# Fitting a minibinder to ribonuclease P protein component 4

A phenylalanine stands out from a helix of ribonuclease P protein component 4, a protein from a Candidatus Aenigmatarchaeota archaeon. Beside it lie two arginines, a proline-bearing loop and a sheet rich in valines and aromatic rings. A helical minibinder of 72 residues spreads across this surface.

The target sequence is: MSEHFFPSVESIREIAQERMRILFNLAREEFHKNPKRARRYVELIRKISMKNKVRIPLEIRRFICRKCNSLLVPASTLRVRVKEKKYVVYQCLNCGFKRRFQIKTKQKS

The binder starts as: PYEEYLPHFKALVKVAESRGISVEDLMKVVFALMGGDEEEFQKKVNQFMNKYDLDPDDLAKIFDEMNKMPQQ

Backbone model:
């Protein structure tokens, strides 16, 4: 076991992201039973990301509220609306954090 | 694919099925939205609206129906 080499930067990133995936799966399992514990698993995902300076994989990151670390689940913790025929707005129902995205149609009359 | 997420997306699945829209197509739009990349979202939402001949009011109705599903 002693070491045949140091992990590369790519290996460190892959190990950190695998740990994040494990924690994400635990958060999903706990979401309905114990939302508070699910949120604590998400907090750990963020800590791993910050400590190792590695981005949370998109397949995980898209499900995490930036503000309160709740898992975002449509019709439960995530509300999605269209406003003014121009914007799609999503809102975390746990903390109220909102983001909006413009709808650009090809056709402007 | 997205099958492991389906238990969390039951409202989306129900709305897509009721309107004859592919679950995968609607999921791509919602995933792009949740991903937070505006350019990717604009690409996916425009592709979706063009494929099903939808305008923003139609999109609003789809999302409103999704929001009205029972809490999981």

Every structure here is computed rather than measured, as is every effect on binding, which reflects how a prediction model rates the interface.

That phenylalanine is the target's F63, not to be confused with the binder's own F63. Mutations are always in the binder, and each mutant is compared with the working design, the best one so far.

## E4D and N50T

The binder's E4 hydrogen-bonds through its backbone to the target's R28, while N50 has no steady partner. What comes of shortening the acid with E4D and adding N50T?

The mutant ranks about the same, and the starting design stays. D4 keeps the hydrogen bond, which plausibly depends little on side-chain length, and T50 remains out of steady contact.

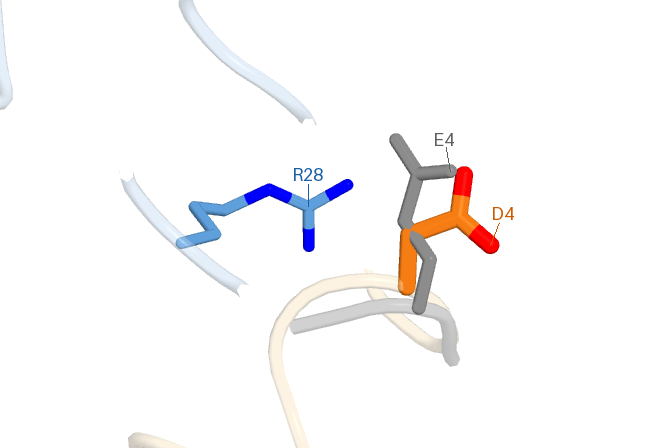
E4D beside the target's R28, with the old side chain gray, the new one orange and target residues blue. Each close-up shows one of several predicted models, with close polar atoms joined by dashes; some don't hold up in repeat predictions, and the text doesn't count them.

## P7D and A11P

In the first helix, P7 makes no lasting target contact and A11 only grazes the target's A75. How does the binder respond to P7D and A11P, which shift a proline one turn along?

It is predicted to bind more tightly, so both mutations enter the working design. P11 rests against the target's A75, while D7 finds no steady partner. The compact ring may fill a small gap, though removing the earlier proline could also help the helix.

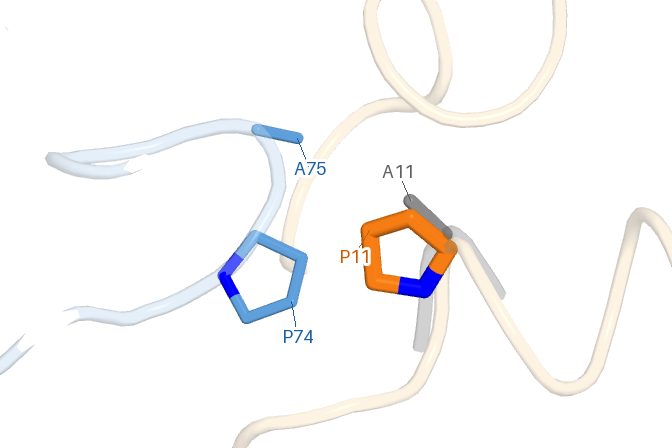
A11P with the target's P74 and A75.

## F31N and F63H

The binder's F31 lies against the target's R62 and F63, with a backbone hydrogen bond to R62. The binder's F63 covers the target's V80, V82 and V88. Can the polar replacements F31N and F63H do these jobs?

This mutant ranks far worse and is dropped. No reliable binding arrangement emerges. Polar groups probably suit these greasy patches poorly, but the two mutations cannot be judged separately.

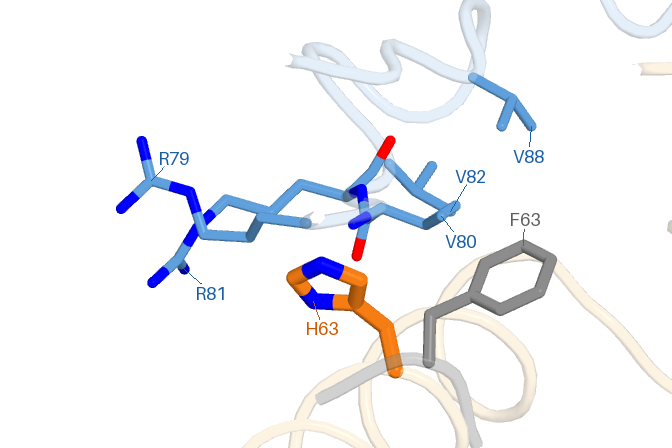
F63H, overlaid on the earlier pose, with the target's R79, V80, R81, V82 and V88.

## F9T and Q42L

The binder's F9 touches the target's F63 and P74, and Q42 hydrogen-bonds to the backbone of the target's Q102. What happens when F9T removes a ring and Q42L removes an amide?

The pair is predicted to diminish binding and is not kept. T9 makes no steady contact, and L42 gives up the hydrogen bond to lean on the target's I103. Threonine seems too short to replace the ring, and leucine's side chain cannot hydrogen-bond, so either could contribute.

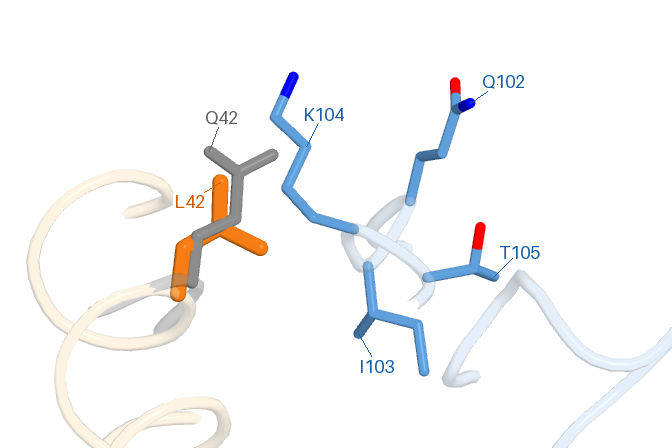
Q42L with the target's Q102, I103, K104 and T105.

## N46L and L59I

The binder's N46 hydrogen-bonds to the backbone of the target's I103, while L59 meets the target's V82. How do N46L and L59I, both hydrophobic choices, fare?

They rank much lower, and the working design stands. The model cannot place this mutant with confidence. Losing the amide may leave the target's backbone without a partner, and isoleucine's branching near the backbone may fit the helix less well.

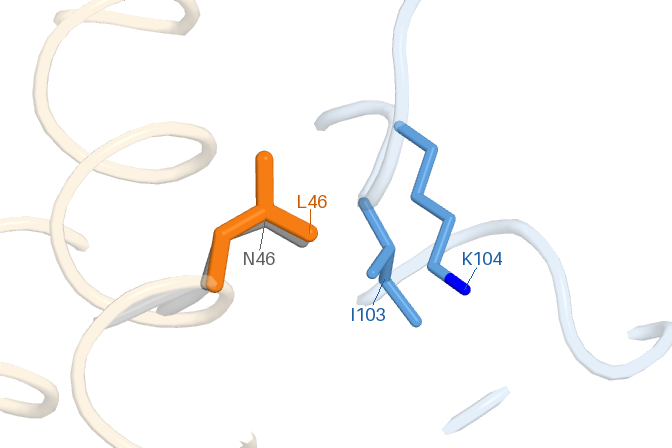
N46L, overlaid on the earlier pose, with the target's I103 and K104.

## F9T and Q71N

Near the binder's end, Q71 brushes the target's H32 and the loop from V73 to S76. What if Q71N accompanies F9T, which again takes the ring away from the target's F63 and P74?

The mutant is predicted to bind more weakly and is set aside. N71 still skims the loop, while T9 again lacks a steady partner. Since both mutants carrying F9T fall back, the missing ring is the likeliest cause.

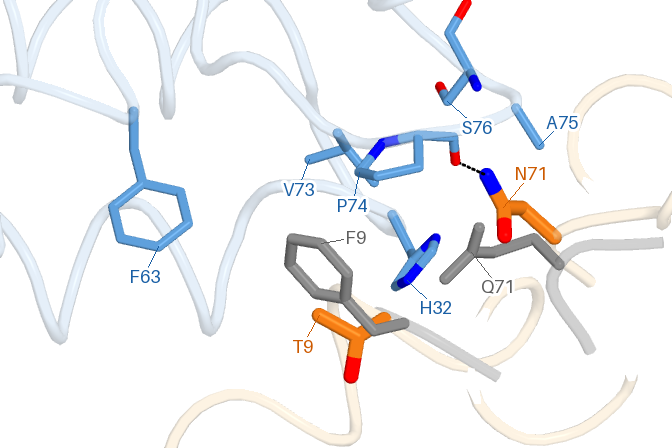
Q71N and F9T with the target's H32, F63, V73, P74, A75 and S76.

## D37Y and Q71R

The binder's D37 has only a glancing contact with the target's F101, much like Q71 with the target's H32 and loop. Do the larger side chains of D37Y and Q71R make a difference?

The ranking is essentially unchanged, and neither is adopted. R71 settles against the target's S76, while Y37 merely brushes its L58 and F101. These positions appear peripheral enough to accept bulk without profiting from it.

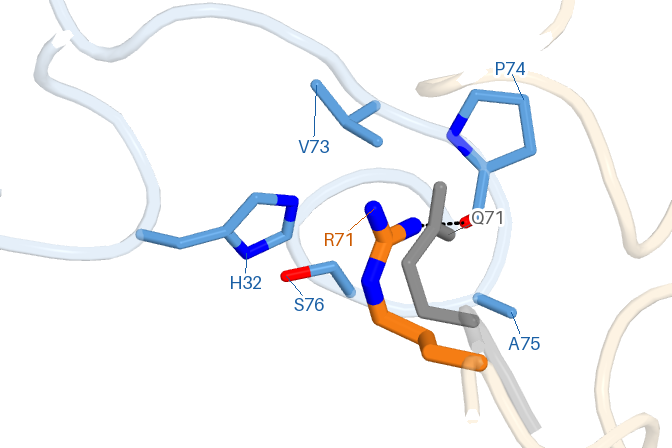
Q71R with the target's H32, V73, P74, A75 and S76.

## G36W and F63I

In a binder loop, G36 makes a backbone hydrogen bond to the target's R99. The binder's F63 spans the target's V80, V82 and V88. What follows from enlarging one with G36W and trimming the other with F63I?

The mutant ranks far lower and is discarded. Its position on the target is uncertain. Tryptophan may crowd a turn that needs glycine's flexibility, and isoleucine may cover the valines less well than a flat ring.

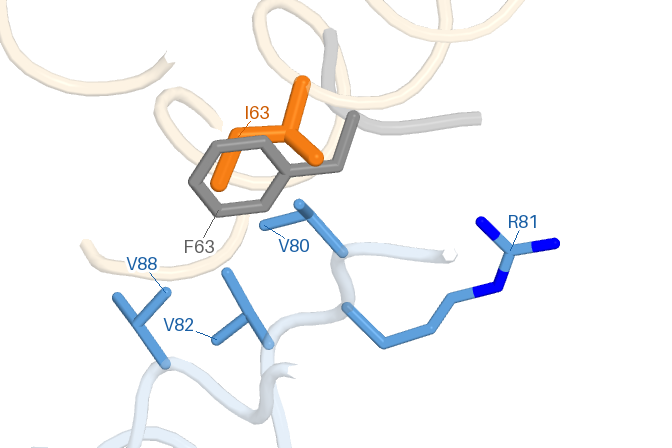
F63I with the target's V80, R81, V82 and V88.

## L33F and P56R

The binder's L33 nestles among the target's V80, V88, Y90 and F101, and P56 touches the target's K85. How does the interface take the bigger residues of L33F and P56R?

Predicted binding is weaker, so the working design remains. F33 retains the target's aromatic residues but loses both valines, and the binder's M34 slips off the target's F63 and L78. R56 gains hydrogen bonds to the target backbone at K85 and I103. The ring may displace the second helix, costing more than those bonds return.

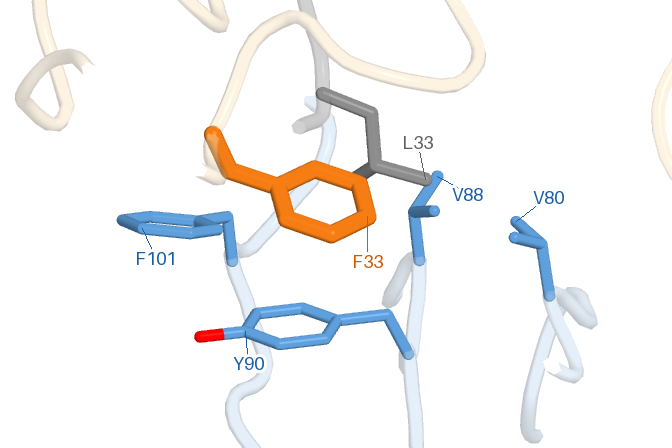
L33F with the target's V80, V88, Y90 and F101.

## Y5E and F63L

The binder's Y5 lies against the target's R28 and F63, while its own F63 sits on the target's three valines. Can Y5E offer the arginine an acid while F63L keeps the valines covered?

The combination ranks worse and is left behind. E5 touches the target's F63 but forms no salt bridge and loses R28. L63 reaches the target's V80, R81 and V88 but misses V82. Both changes probably sacrifice useful ring surface.

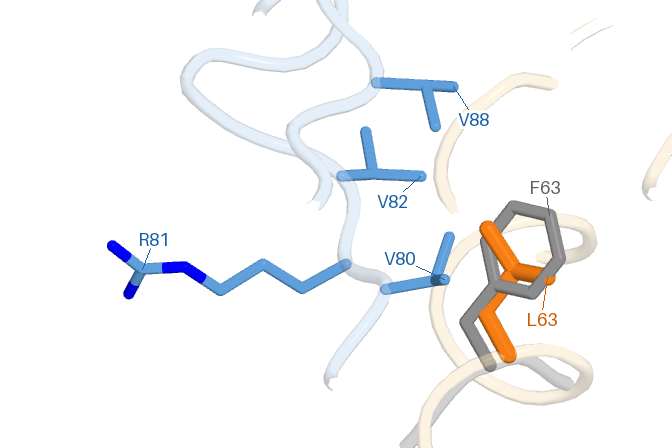
F63L with the target's V80, R81, V82 and V88.

## L33W and E38A

The binder's L33 occupies the pocket formed by the target's V80, V88, Y90 and F101, and E38 also touches F101. What do L33W and E38A do here?

They are predicted to diminish binding sharply, and neither is retained. No dependable complex is obtained. Tryptophan is probably too large, in keeping with the phenylalanine mutant, although cutting back E38 may add to the loss.

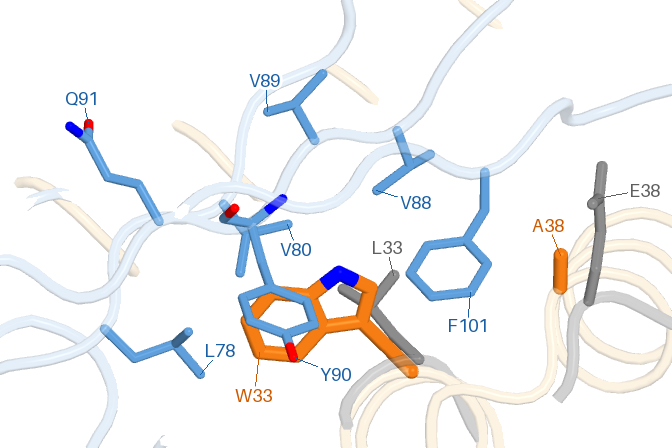
L33W and E38A, overlaid on the earlier pose, with the target's L78, V80, V88, V89, Y90, Q91 and F101.

## E4D and D37G

The binder's E4 has its backbone bond to the target's R28, and D37 lightly touches the target's F101. What is the effect of pairing E4D with D37G?

This mutant ranks much worse and goes no further. D4 only grazes R28, G37 has no steady contact, and the binder's F31, L33 and M34 each lose an interaction. Because E4D was tolerated earlier, suspicion falls on D37G. Tyrosine was accepted there too, so glycine's flexibility is a likelier problem than the lost charge.

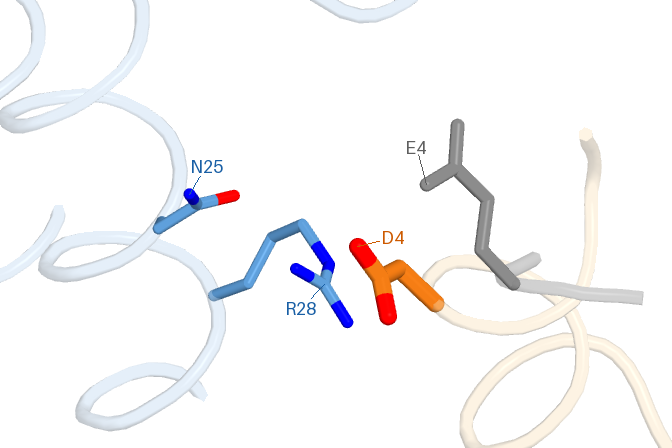
E4D with the target's N25 and R28.

## H8L and Q42N

The binder's H8 touches the target's R28, F31 and V73 and hydrogen-bonds to the backbone of R28. Q42 bonds to the target backbone at Q102. Where do H8L and Q42N leave the design?

Together they are predicted to boost binding, and both join the working design. L8 gives up the hydrogen bond but keeps the same neighbors, whose nonpolar surfaces should suit leucine. N42 bonds to the target backbone at both Q102 and K104, and the binder's E38 gains a salt bridge to K104. The shorter amide may draw this segment closer, but the credit cannot be divided.

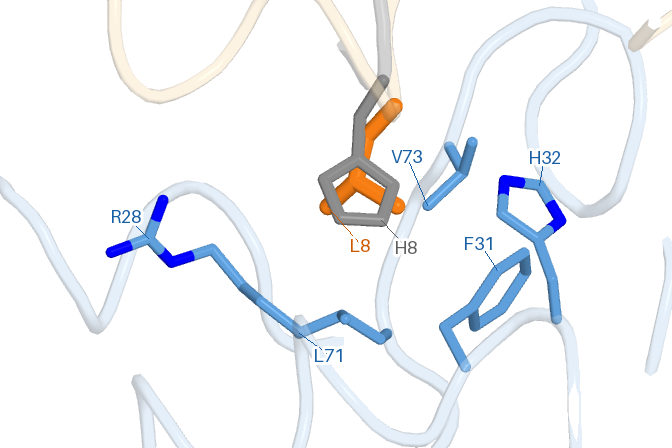
H8L with the target's R28, F31, H32, L71 and V73.

## P11V and M66H

The binder's P11 rests on the target's A75, and M66 lies across the target's P74 and V80. Are P11V and M66H suitable stand-ins?

The mutant is predicted to bind far more weakly and is not carried forward. V11 and H66 keep those partners, with H66 also reaching A75, although the binder's F63 loses the target's V82. The contacts hardly explain so large a drop. Histidine may be too polar here, or proline may help shape the first helix.

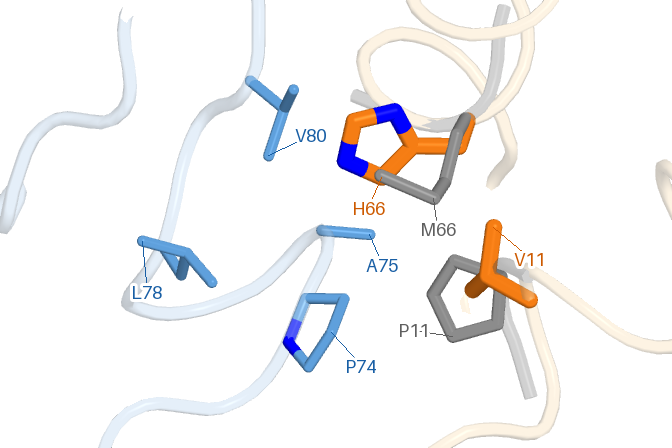
M66H and P11V with the target's P74, A75, L78 and V80.

## M34Q and F41Q

The binder's M34 fits against the target's R62, F63 and L78, while F41 meets the target's V88, F101 and I103. Can glutamine serve in both places, through M34Q and F41Q?

The ranking falls far lower, leaving the working design in place. Q34 touches the target's R62 and L72 but loses F63 and L78, and Q41 keeps only F101. The binder's F31 also leaves R62. Amides likely make poor substitutes in this hydrophobic center.

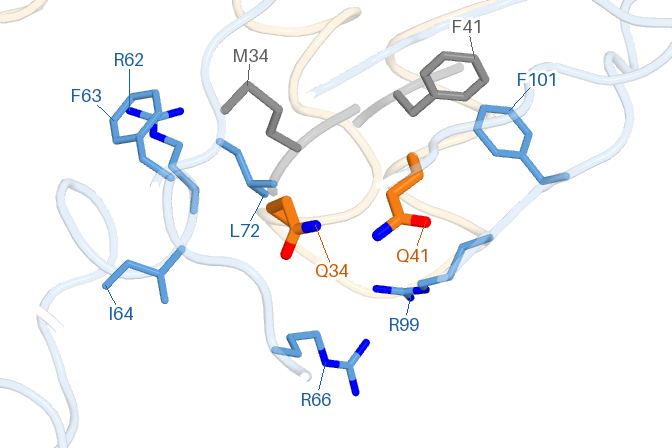
M34Q and F41Q with the target's R62, F63, I64, R66, L72, R99 and F101.

## L33V and A60P

The binder's L33 reaches the target's V80, V88, Y90 and F101, and A60, within the fourth helix, touches the target's V82. What results from L33V and A60P?

Predicted binding is greatly diminished, and the pair is dropped. V33 falls short of F101. P60 still meets V82, but the binder's P56, L59 and M66 all lose contacts, suggesting that proline distorts their helix while valine underfills the pocket.

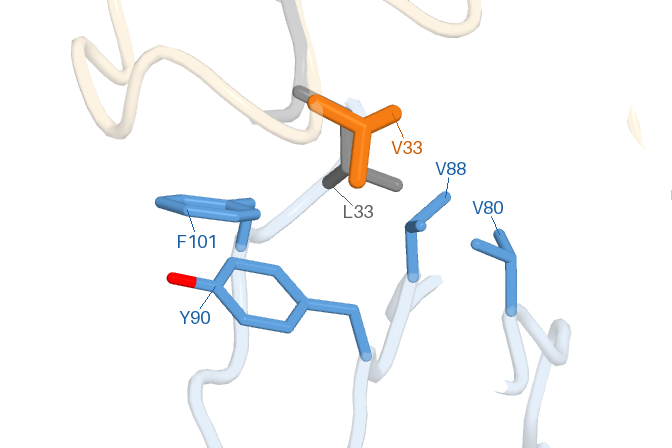
L33V with the target's V80, V88, Y90 and F101.

## Y5F and E38Q

The binder's Y5 contacts the target's F24, R28 and F63, and E38 forms a salt bridge with the target's K104. How much changes when Y5F removes a hydroxyl and E38Q a charge?

The mutant ranks about level, so the working design is retained. F5 keeps the same partners, suggesting that the ring matters more than the hydroxyl. Q38 touches the target's F101 and hydrogen-bonds to its Q102 backbone, perhaps making up for the salt bridge.

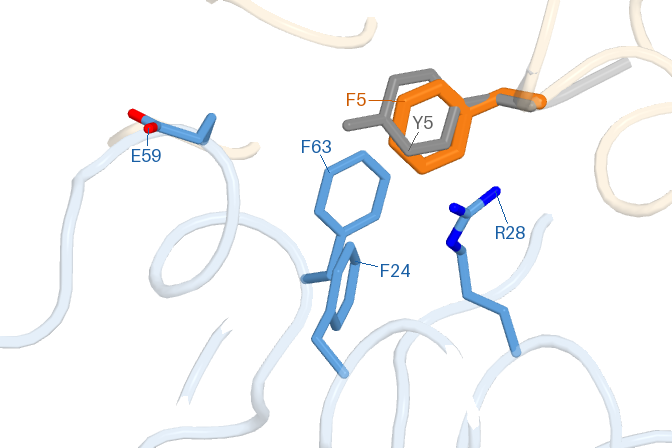
Y5F with the target's F24, R28, E59 and F63.

## What the target asks of a binder

The best design carries P7D, H8L, A11P and Q42N. It ranks far better than the start, and its interface is predicted with confidence.

Its sequence is: PYEEYLDLFKPLVKVAESRGISVEDLMKVVFALMGGDEEEFNKKVNQFMNKYDLDPDDLAKIFDEMNKMPQQ

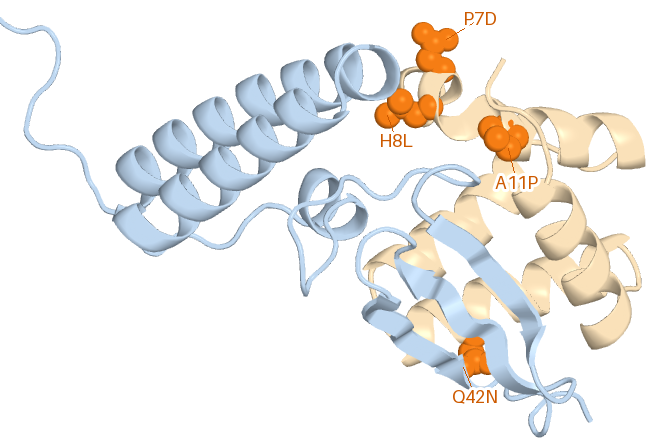
The final complex, with the target pale blue, the binder pale orange and side chains that differ from the start as orange spheres.

The predictions favor a hydrophobic center, though paired mutations leave individual contributions uncertain. Around the target's F63, that means aromatic rings at binder positions 5, 9 and 31, and methionine at 34. The pocket of the target's V80, V88, Y90 and F101 appears sized for leucine at 33. Phenylalanines at binder positions 41 and 63 cover the target's sheet, supported by L59 and M66.

At the edges, the predictions favor leucine at binder position 8 beside the target's F31 and V73, and proline at 11 against its A75, adopted along with D7. Asparagines at 42 and 46 suit the target backbone from Q102 to K104, and glycine at 36 suits the turn by its R99. Binder positions 50 and 71 look more permissive.

The predictions argue against polar replacements in the center, larger or smaller residues at 33, bulk at 36, glycine at 37 and proline in the middle of the fourth helix.